Side-chain requirements for a minibinder against flavodoxin

The chemical problem at this site on flavodoxin is to cover a nonpolar patch while accommodating the charged and polar groups around it. On the target, the helical residues L20, G23, V24 and V27 lie beside the strand residues I33 and L35. Around them are the acids E13, E28 and E142, the bases R36 and K145, and a loop from G47 to G52 that offers backbone hydrogen bonds. All structures here are models, and computation rather than measurement decides whether a mutation strengthens, weakens or maintains binding.

Target sequence: MSHVLVVFQADTEQTEQLALAAGVGAVESEAGIRLRRLRVPGAVEVGHKGYGTLREADLLWADTVIVGLEGERAGTEELDGLLTVLKELDPIQMKGKRAWTFGPEGTASGKTEAQKIVEESLLAAGITPLPSVASDASDATERMKDVGRQLGRERI

Starting sequence of the 65-residue binder: MTEKEFQAKLKAILKFIAIAFEGSSRKIRREARRLTKRKARRAFKKGEKSFNLDFHGLKVKFELQ

Predicted complex (target, then binder):
Amino acid sequence: MSHVLVVFQADTEQTEQLALAAGVGAVESEAGIRLRRLRVPGAVEVGHKGYGTLREADLLWADTVIVGLEGERAGTEELDGLLTVLKELDPIQMKGKRAWTFGPEGTASGKTEAQKIVEESLLAAGITPLPSVASDASDATERMKDVGRQLGRERI
Amino acid sequence: MTEKEFQAKLKAILKFIAIAFEGSSRKIRREARRLTKRKARRAFKKGEKSFNLDFHGLKVKFELQ
Repeated sequence: MSHVLVVFQADTEQTEQLALAAGVGAVESEAGIRLRRLRVPGAVEVGHKGYGTLREADLLWADTVIVGLEGERAGTEELDGLLTVLKELDPIQMKGKRAWTFGPEGTASGKTEAQKIVEESLLAAGITPLPSVASDASDATERMKDVGRQLGRERI
Repeated sequence: MTEKEFQAKLKAILKFIAIAFEGSSRKIRREARRLTKRKARRAFKKGEKSFNLDFHGLKVKFELQ
């Protein structure tokens, strides 16, 4: 069973909705999933959804990491928190894991500065960032589900 | 879509819902599951291809096909 970790900023509904769509797609491919929200320390949970906070154990568990980012710019406290977790990983334990990042527009645009910084950190941690995942769906949510299905398939 | 195919799809949908609400109270987890089952079964009986869940700020569309 493939293990897909979806890590996302959720200050806006847009990024959350795209991340959830990727998670739905991964489950449709029979993957195990974990949903983790990036938080500023001390941030209050949005509604009663209770997403967990990202921990190193989640990255050890995952075969594939999907990262959803809201900002065009690096340097948010949430992003710094993610980068700190990635910096502490043992690259030997991360070998063979892959990642994919998306920004506020999902798959529709080029990479933001936040995406570039996170992908550099993923690579330094031993996790291989994918440059793109193809989808011909016209709707952003449907494209994200399609990405989730593709990344949720078992690799052989 | 057959009843067997629907039950398989519903199982996957409920797995996602359980994960999405795993940090919530037991009451909310139970309500999320119950509401999702009800909406899915209603859509299946009506021959609808999808349904939406909007519960405690979680907004998700599920395909039944």

The starting binder rests F16 and I19 of its first helix on the nonpolar patch. The loop after that helix meets target R36 and the target loop, while the second strand runs past target E13, L20 and V24. Mutations always refer to the binder. Each candidate is made from, and compared with, the best design so far, called the parent, which stays in place unless a replacement is stated.

A12V+K59Q ranks lower than the starting design. In the first helix, A12 only grazes target V27, whereas valine lies against target E28. On the second strand, glutamine trades the salt bridge between K59 and target E13 for a neutral hydrogen bond. Binder I19 also loses contact with target L35, so the cost could come from either mutation or from a shift in the helix.

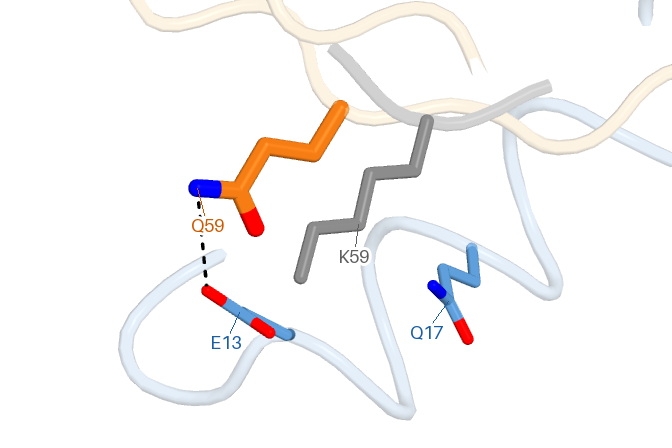
K59Q beside target E13 and Q17, with the old side chain in gray, the new one in orange and target residues in blue. The close-ups each come from a single predicted structure, whose polar contacts are dashed; only those that persist from model to model count as bonds in the text.

A20N greatly reduces predicted binding. The alanine, in the first helix, lightly touches target L35, K49 and Y51, and the variant has no reliably placed complex. A larger, polar amide may fit poorly in the space between the target's strand and loop.

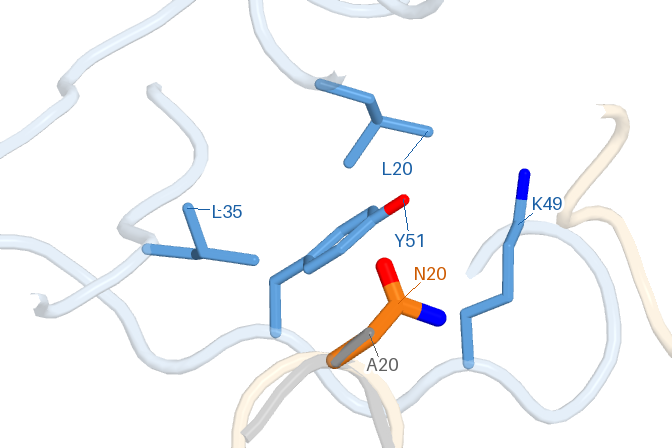
A20N near target L20, L35, K49 and Y51, with the variant superimposed on the parent's pose.

With F16Y+K59M+E63G, the rank falls steeply and the binding mode becomes uncertain. Tyrosine adds a hydroxyl to a ring that sat against target L20, G23, V24, V27 and I33, which offer it little polar company. Methionine gives up the salt bridge to target E13, and glycine removes an acid near target E142 but may loosen the second strand. The three effects cannot be separated.

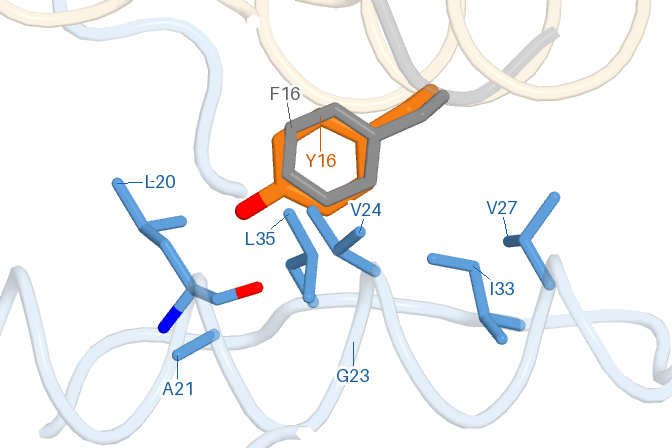
F16Y among target L20, A21, G23, V24, V27, I33 and L35.

F16H alone also ranks far lower, and no dependable pose emerges. Histidine keeps a flat ring but is smaller and more polar than phenylalanine. The likely inference is that this patch needs a hydrophobic partner and that aromatic character is insufficient.

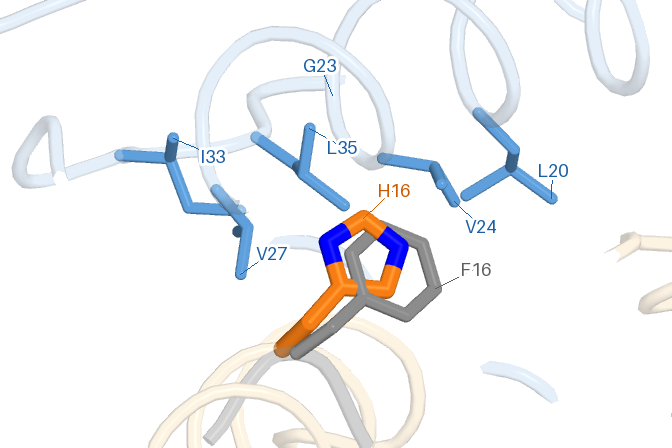
F16H with target L20, G23, V24, V27, I33 and L35.

For G23D+K59F, predicted binding is much reduced, with the binder's placement unresolved. In the parent, binder G23 forms a main-chain hydrogen bond from its loop to target G50, and K59 pairs with target E13. Aspartate brings a charge to the target loop, while phenylalanine puts a hydrophobic ring beside an acid. Either could be responsible.

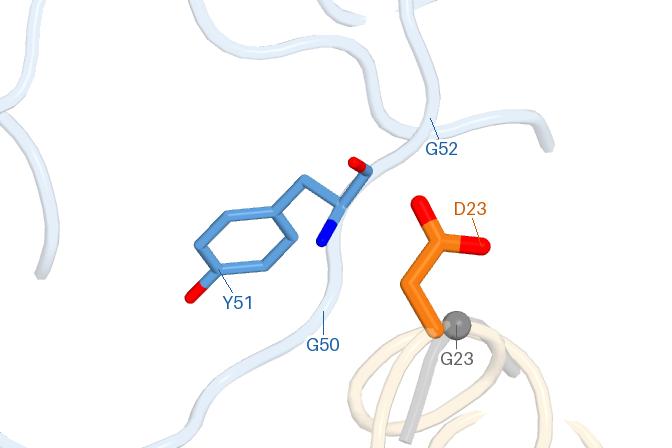
G23D next to target G50, Y51 and G52.

G23N+S24D ranks higher and becomes the parent. At loop position 24, serine's hydrogen bonds to the backbone of target H48 and K49 give way to an aspartate salt bridge with K49. N23 only brushes target Y51 and G52, without the glycine's bond to G50. The new charge pair is a plausible benefit, although binder K15 and V60 also gain packing against target V27 and L20, respectively, and neither mutation is tested alone.

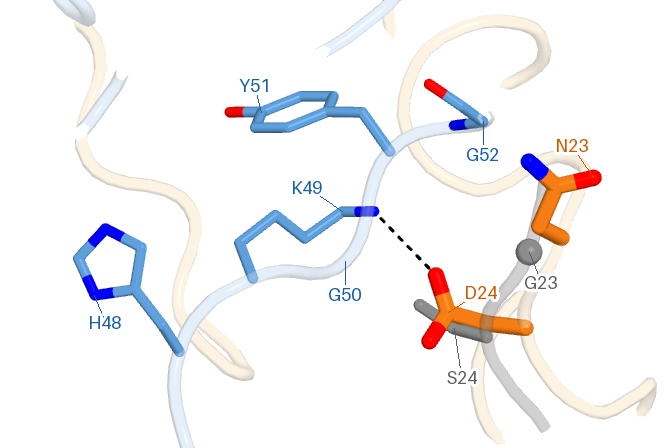
S24D and G23N along target H48, K49, G50, Y51 and G52.

E22Q sharply lowers the rank. In the binder loop, E22 forms a salt bridge with target R36, which the glutamine hardly reaches, and binder V60 loses its packing on target L20. Because the two side chains are almost the same size and shape, this single mutation points to the negative charge as the important feature.

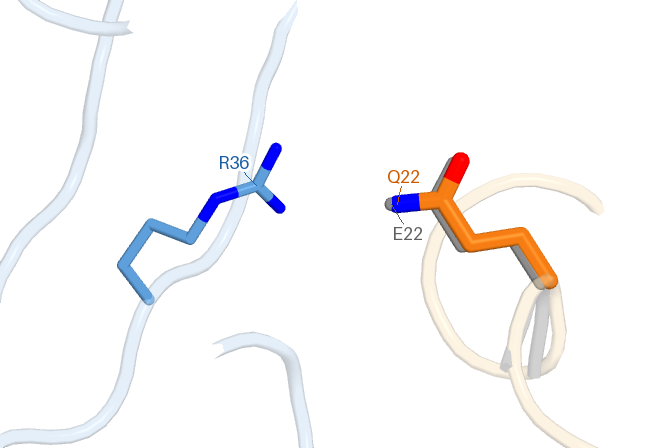
E22Q opposite target R36.

E22Y+D24E+F62W likewise ranks far below the parent. Tyrosine abandons target R36 and makes only glancing contact with target G50, and the longer acid at position 24 rests against target K49 without the salt bridge. On the second strand, tryptophan extends the contact from target V24 to V27. Any benefit from that added surface appears to be outweighed, with the lost charge pairs the likely cause.

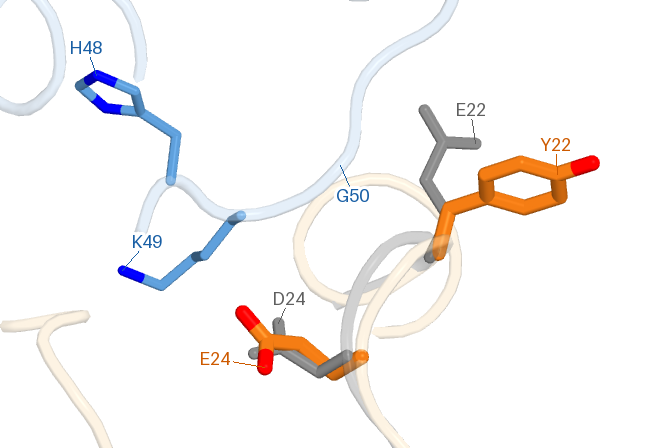
D24E and E22Y near target H48, K49 and G50, with the parent binder superimposed on the new pose.

Predicted binding drops substantially with K9R+A20G+H56F. Arginine preserves the salt bridge from the first helix to target E28. Glycine loses the backbone hydrogen bond that A20 makes to target K49 in this parent, and loop position 56 goes from a marginal touch on K49 to no persistent contact. Glycine's tendency to destabilize helices makes A20G a reasonable suspect, though an unproven one.

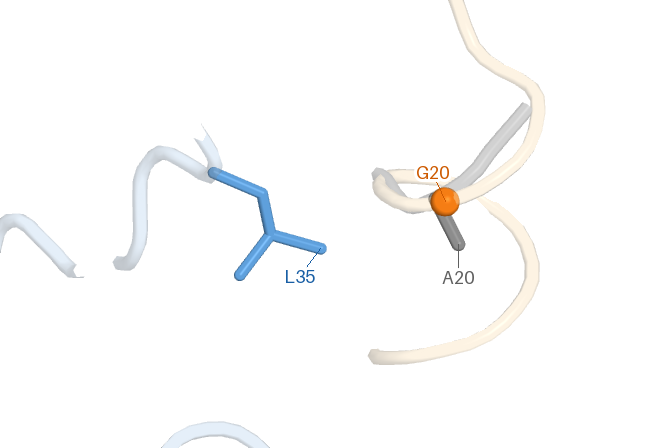
A20G beside target L35.

I19V+H56F+E63D improves predicted binding, and all three mutations are carried forward. Valine keeps the isoleucine's packing on target I33 and L35, and F56 barely meets target H48. The shorter acid at position 63 remains near the like charge of target E142 but gains a salt bridge to target K145. That bridge is the clearest new interaction, although credit belongs to the set. Evidently H56F is not harmful in every context.

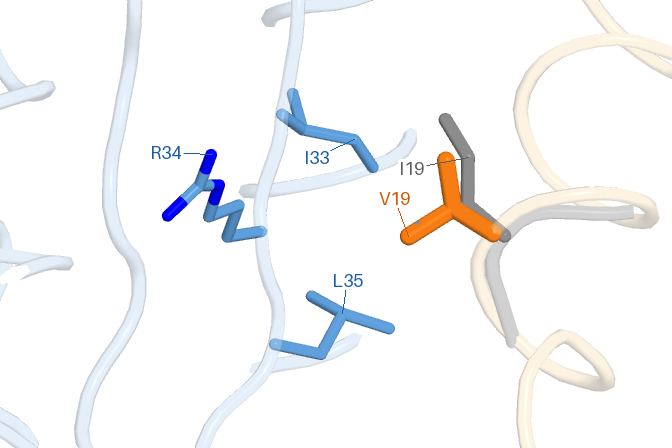
I19V against target I33, R34 and L35.

K9Q+F16M+V60N ranks much lower and yields no trustworthy complex. Glutamine removes the charge that paired with target E28, and asparagine puts a polar group on the second strand where valine skirted target Q17 and V24. Methionine is hydrophobic but lacks the broad, rigid face that F16 presents to the patch. This fits a preference for phenylalanine without isolating it.

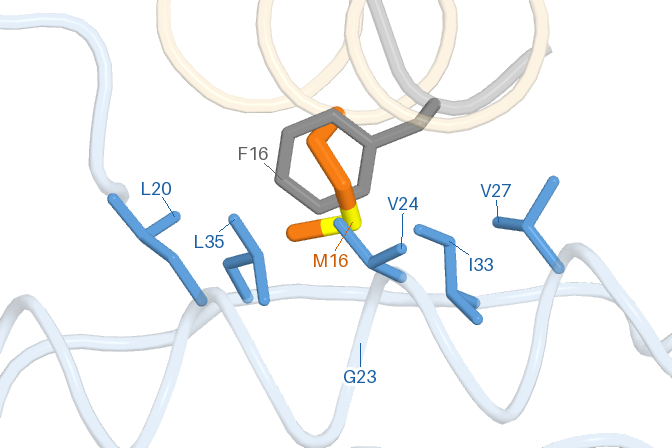
F16M within reach of target L20, G23, V24, V27, I33 and L35.

F21D+G57F+D63F also brings a large fall in rank and an undetermined pose. F21, in the first helix, has no lasting target contact in this parent, while G57 sits in a loop close to target E16 and H48. A ring in place of that glycine may crowd the target or distort the loop, and D63F necessarily removes the salt bridge to target K145.

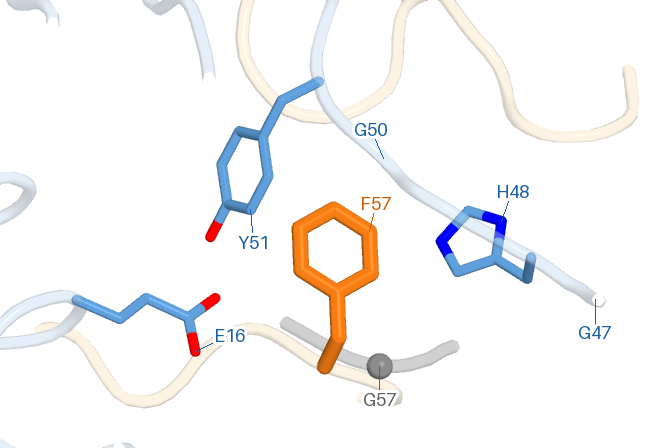
G57F near target E16, G47, H48, G50 and Y51.

V19W+K61D leaves predicted binding essentially unchanged, and the parent is kept. Where valine packs on target I33 and L35, tryptophan spreads along R34, L35 and R36 and hydrogen-bonds to the backbone of I33. On the second strand, D61 retains the backbone hydrogen bond to target K145, an interaction that needs no particular side chain. Position 19 seems to have room for a large residue, but the extra contact brings no net gain in this pairing.

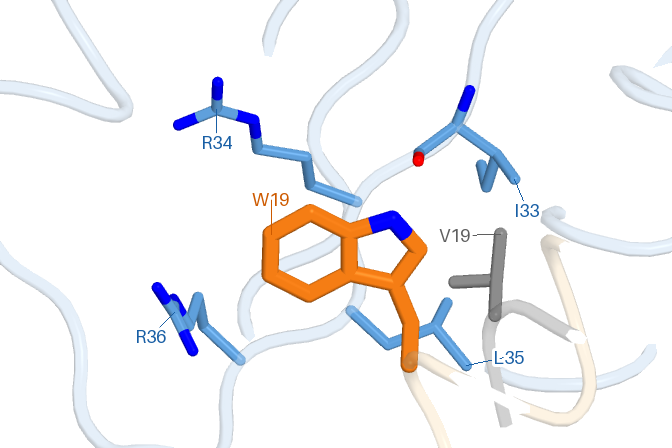
V19W along target I33, R34, L35 and R36.

With K9R+D63L, predicted binding is strongly reduced and the model cannot settle on a pose. In the parent, K9 pairs with target E28 and D63 with target K145. Arginine conserves the first charge, whereas leucine removes the second and places a hydrocarbon among charged groups. D63L is thus the more obvious explanation, but the earlier candidate containing K9R also ranks far lower, so arginine cannot be cleared.

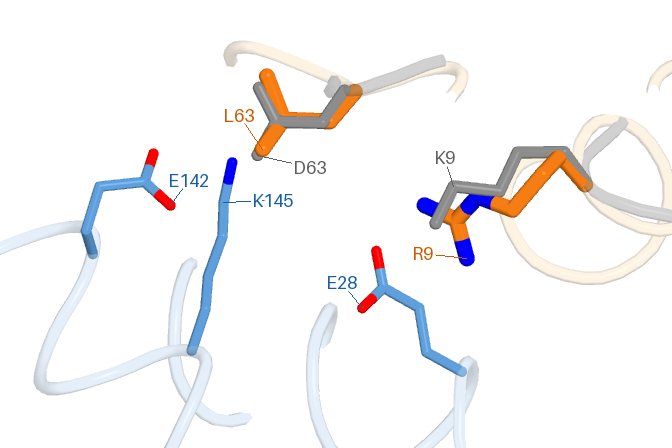
D63L and K9R near target E28, E142 and K145, with the variant superimposed on the parent's pose.

F21Y+K59A ranks about level with the parent and is not adopted. Tyrosine gains packing on target H48, and the backbone of binder F56 gains a hydrogen bond to the same residue. Alanine gives up both the salt bridge to target E13 and the backbone bond to target Q17. Either these interactions contribute little or the new contacts at H48 compensate for them.

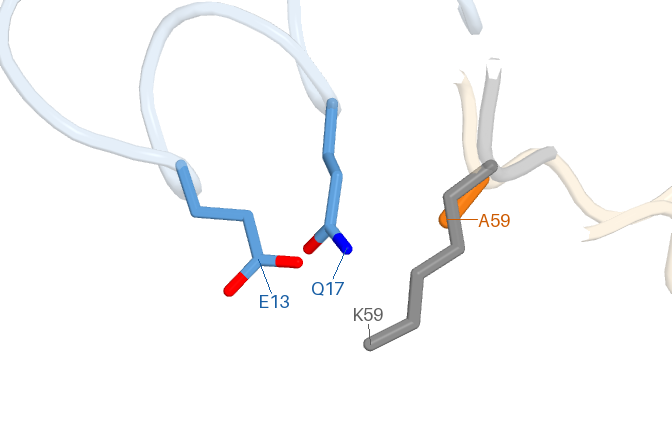
K59A facing target E13 and Q17.

D54E ranks higher and is taken as the new parent. Neither acid at this position on the first strand makes a sustained contact with the target, so direct contacts do not explain the result. Nearby, binder F56 gains a backbone hydrogen bond to target H48, which may reflect an indirect effect on the loop that follows the strand.

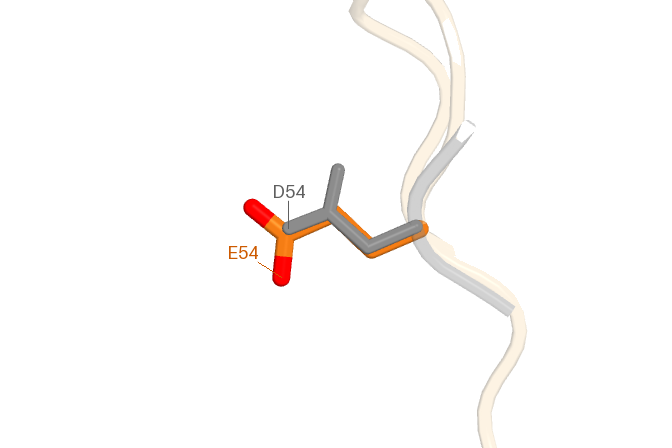
D54E, with no target residue close enough to be drawn.

N23H+V60W+K61P reduces predicted binding. Histidine exchanges the asparagine's hydrogen bond to the backbone of target G50 for one to G52 and lies against Y51 and G52. Tryptophan and proline replace marginal contacts, the former packing on target L20 and K49 and the latter on target T141 and K145, with a backbone bond to K145. These added contacts do not account for the decline. One possibility is strain in the second strand, since proline lacks the amide hydrogen used in sheet pairing.

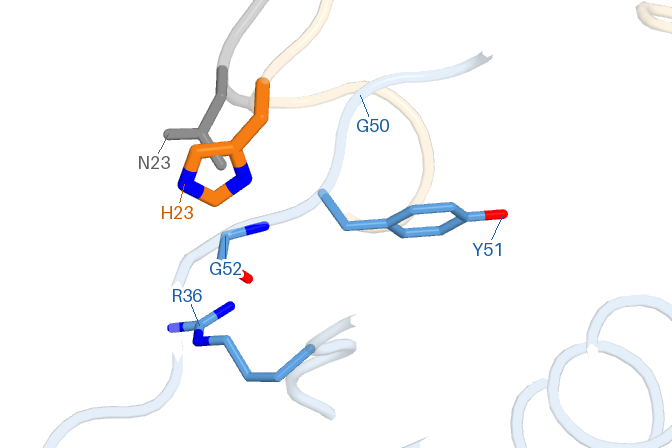
N23H beside target R36, G50, Y51 and G52.

F16G ranks far lower. The phenylalanine covers target L20, G23, V24, V27, I33 and L35, whereas glycine scarcely touches V27 and I33. Binder A20, F21 and G57 also lose their contacts with target H48, and new contacts form near target E28 and E30. The ring therefore appears both to fill the patch and to hold the binder in register.

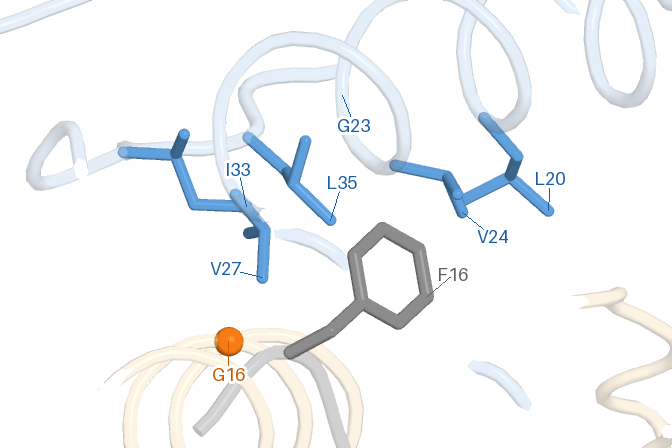
F16G with target L20, G23, V24, V27, I33 and L35.

For D24E+L58F+K59V, the rank is lower than the parent's. D24 by now only skims the target loop, and glutamate adds a hydrogen bond to the backbone of target G50. On the second strand, L58 packs on target L20, H48 and Y51, while phenylalanine keeps Y51 and moves to K49. Valine preserves the backbone bond to target Q17 but loses the E13 salt bridge. Binder A20, F21 and G57 again lose target H48, suggesting that the larger ring may unsettle this region.

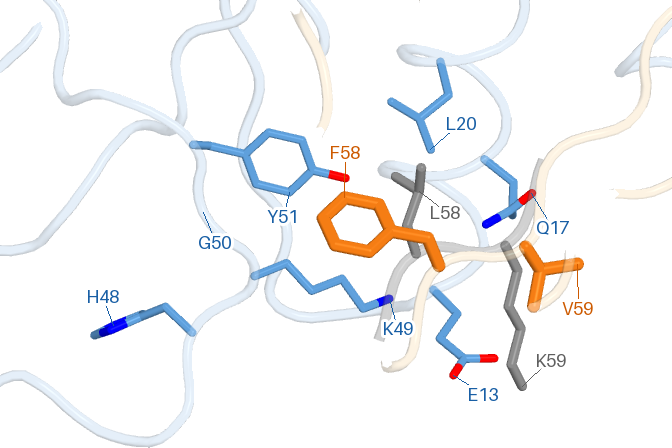
L58F and K59V with target E13, Q17, L20, H48, K49, G50 and Y51.

The best design overall is the D54E candidate, which differs from the start by I19V+G23N+S24D+D54E+H56F+E63D. It ranks far higher than the starting binder, and its interface is modelled with confidence.

Final sequence: MTEKEFQAKLKAILKFIAVAFENDSRKIRREARRLTKRKARRAFKKGEKSFNLEFFGLKVKFDLQ

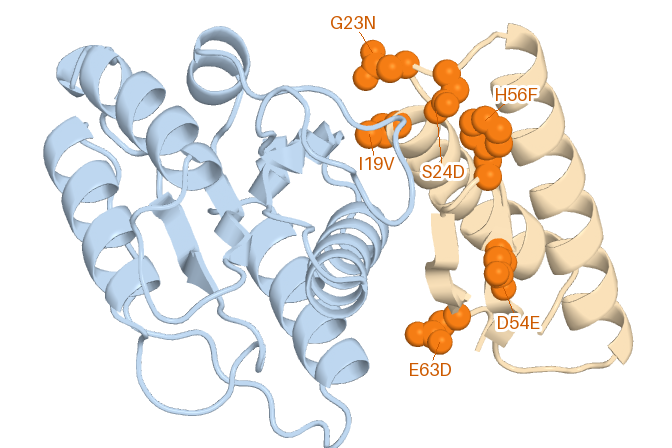
The final complex, with the target in pale blue, the binder in pale orange and the side chains that differ from the start as orange spheres.

The predictions favor a binder that centers phenylalanine at position 16 on the target's nonpolar patch and places an acid at position 22 against target R36. Single mutations support both, as they do alanine over asparagine at position 20 and, with no direct contact, glutamate over aspartate at position 54. Position 19 suits a hydrophobic residue on target I33 and L35 and tolerates a range of sizes, while L58 and F62 extend the nonpolar cover to target L20, Y51 and V24.

Evidence from combined mutations favors aspartate at position 63 near target K145 and the N23/D24 pair beside the target loop. The backbones of binder A20, F56 and G57 hydrogen-bond to target H48 in the best design, an arrangement that seems worth preserving. K59 complements target E13 but is dispensable in at least one context. The models argue against polar or very small residues at position 16, against removing the charge at position 22 or 63, and against adding bulk merely to make more contact.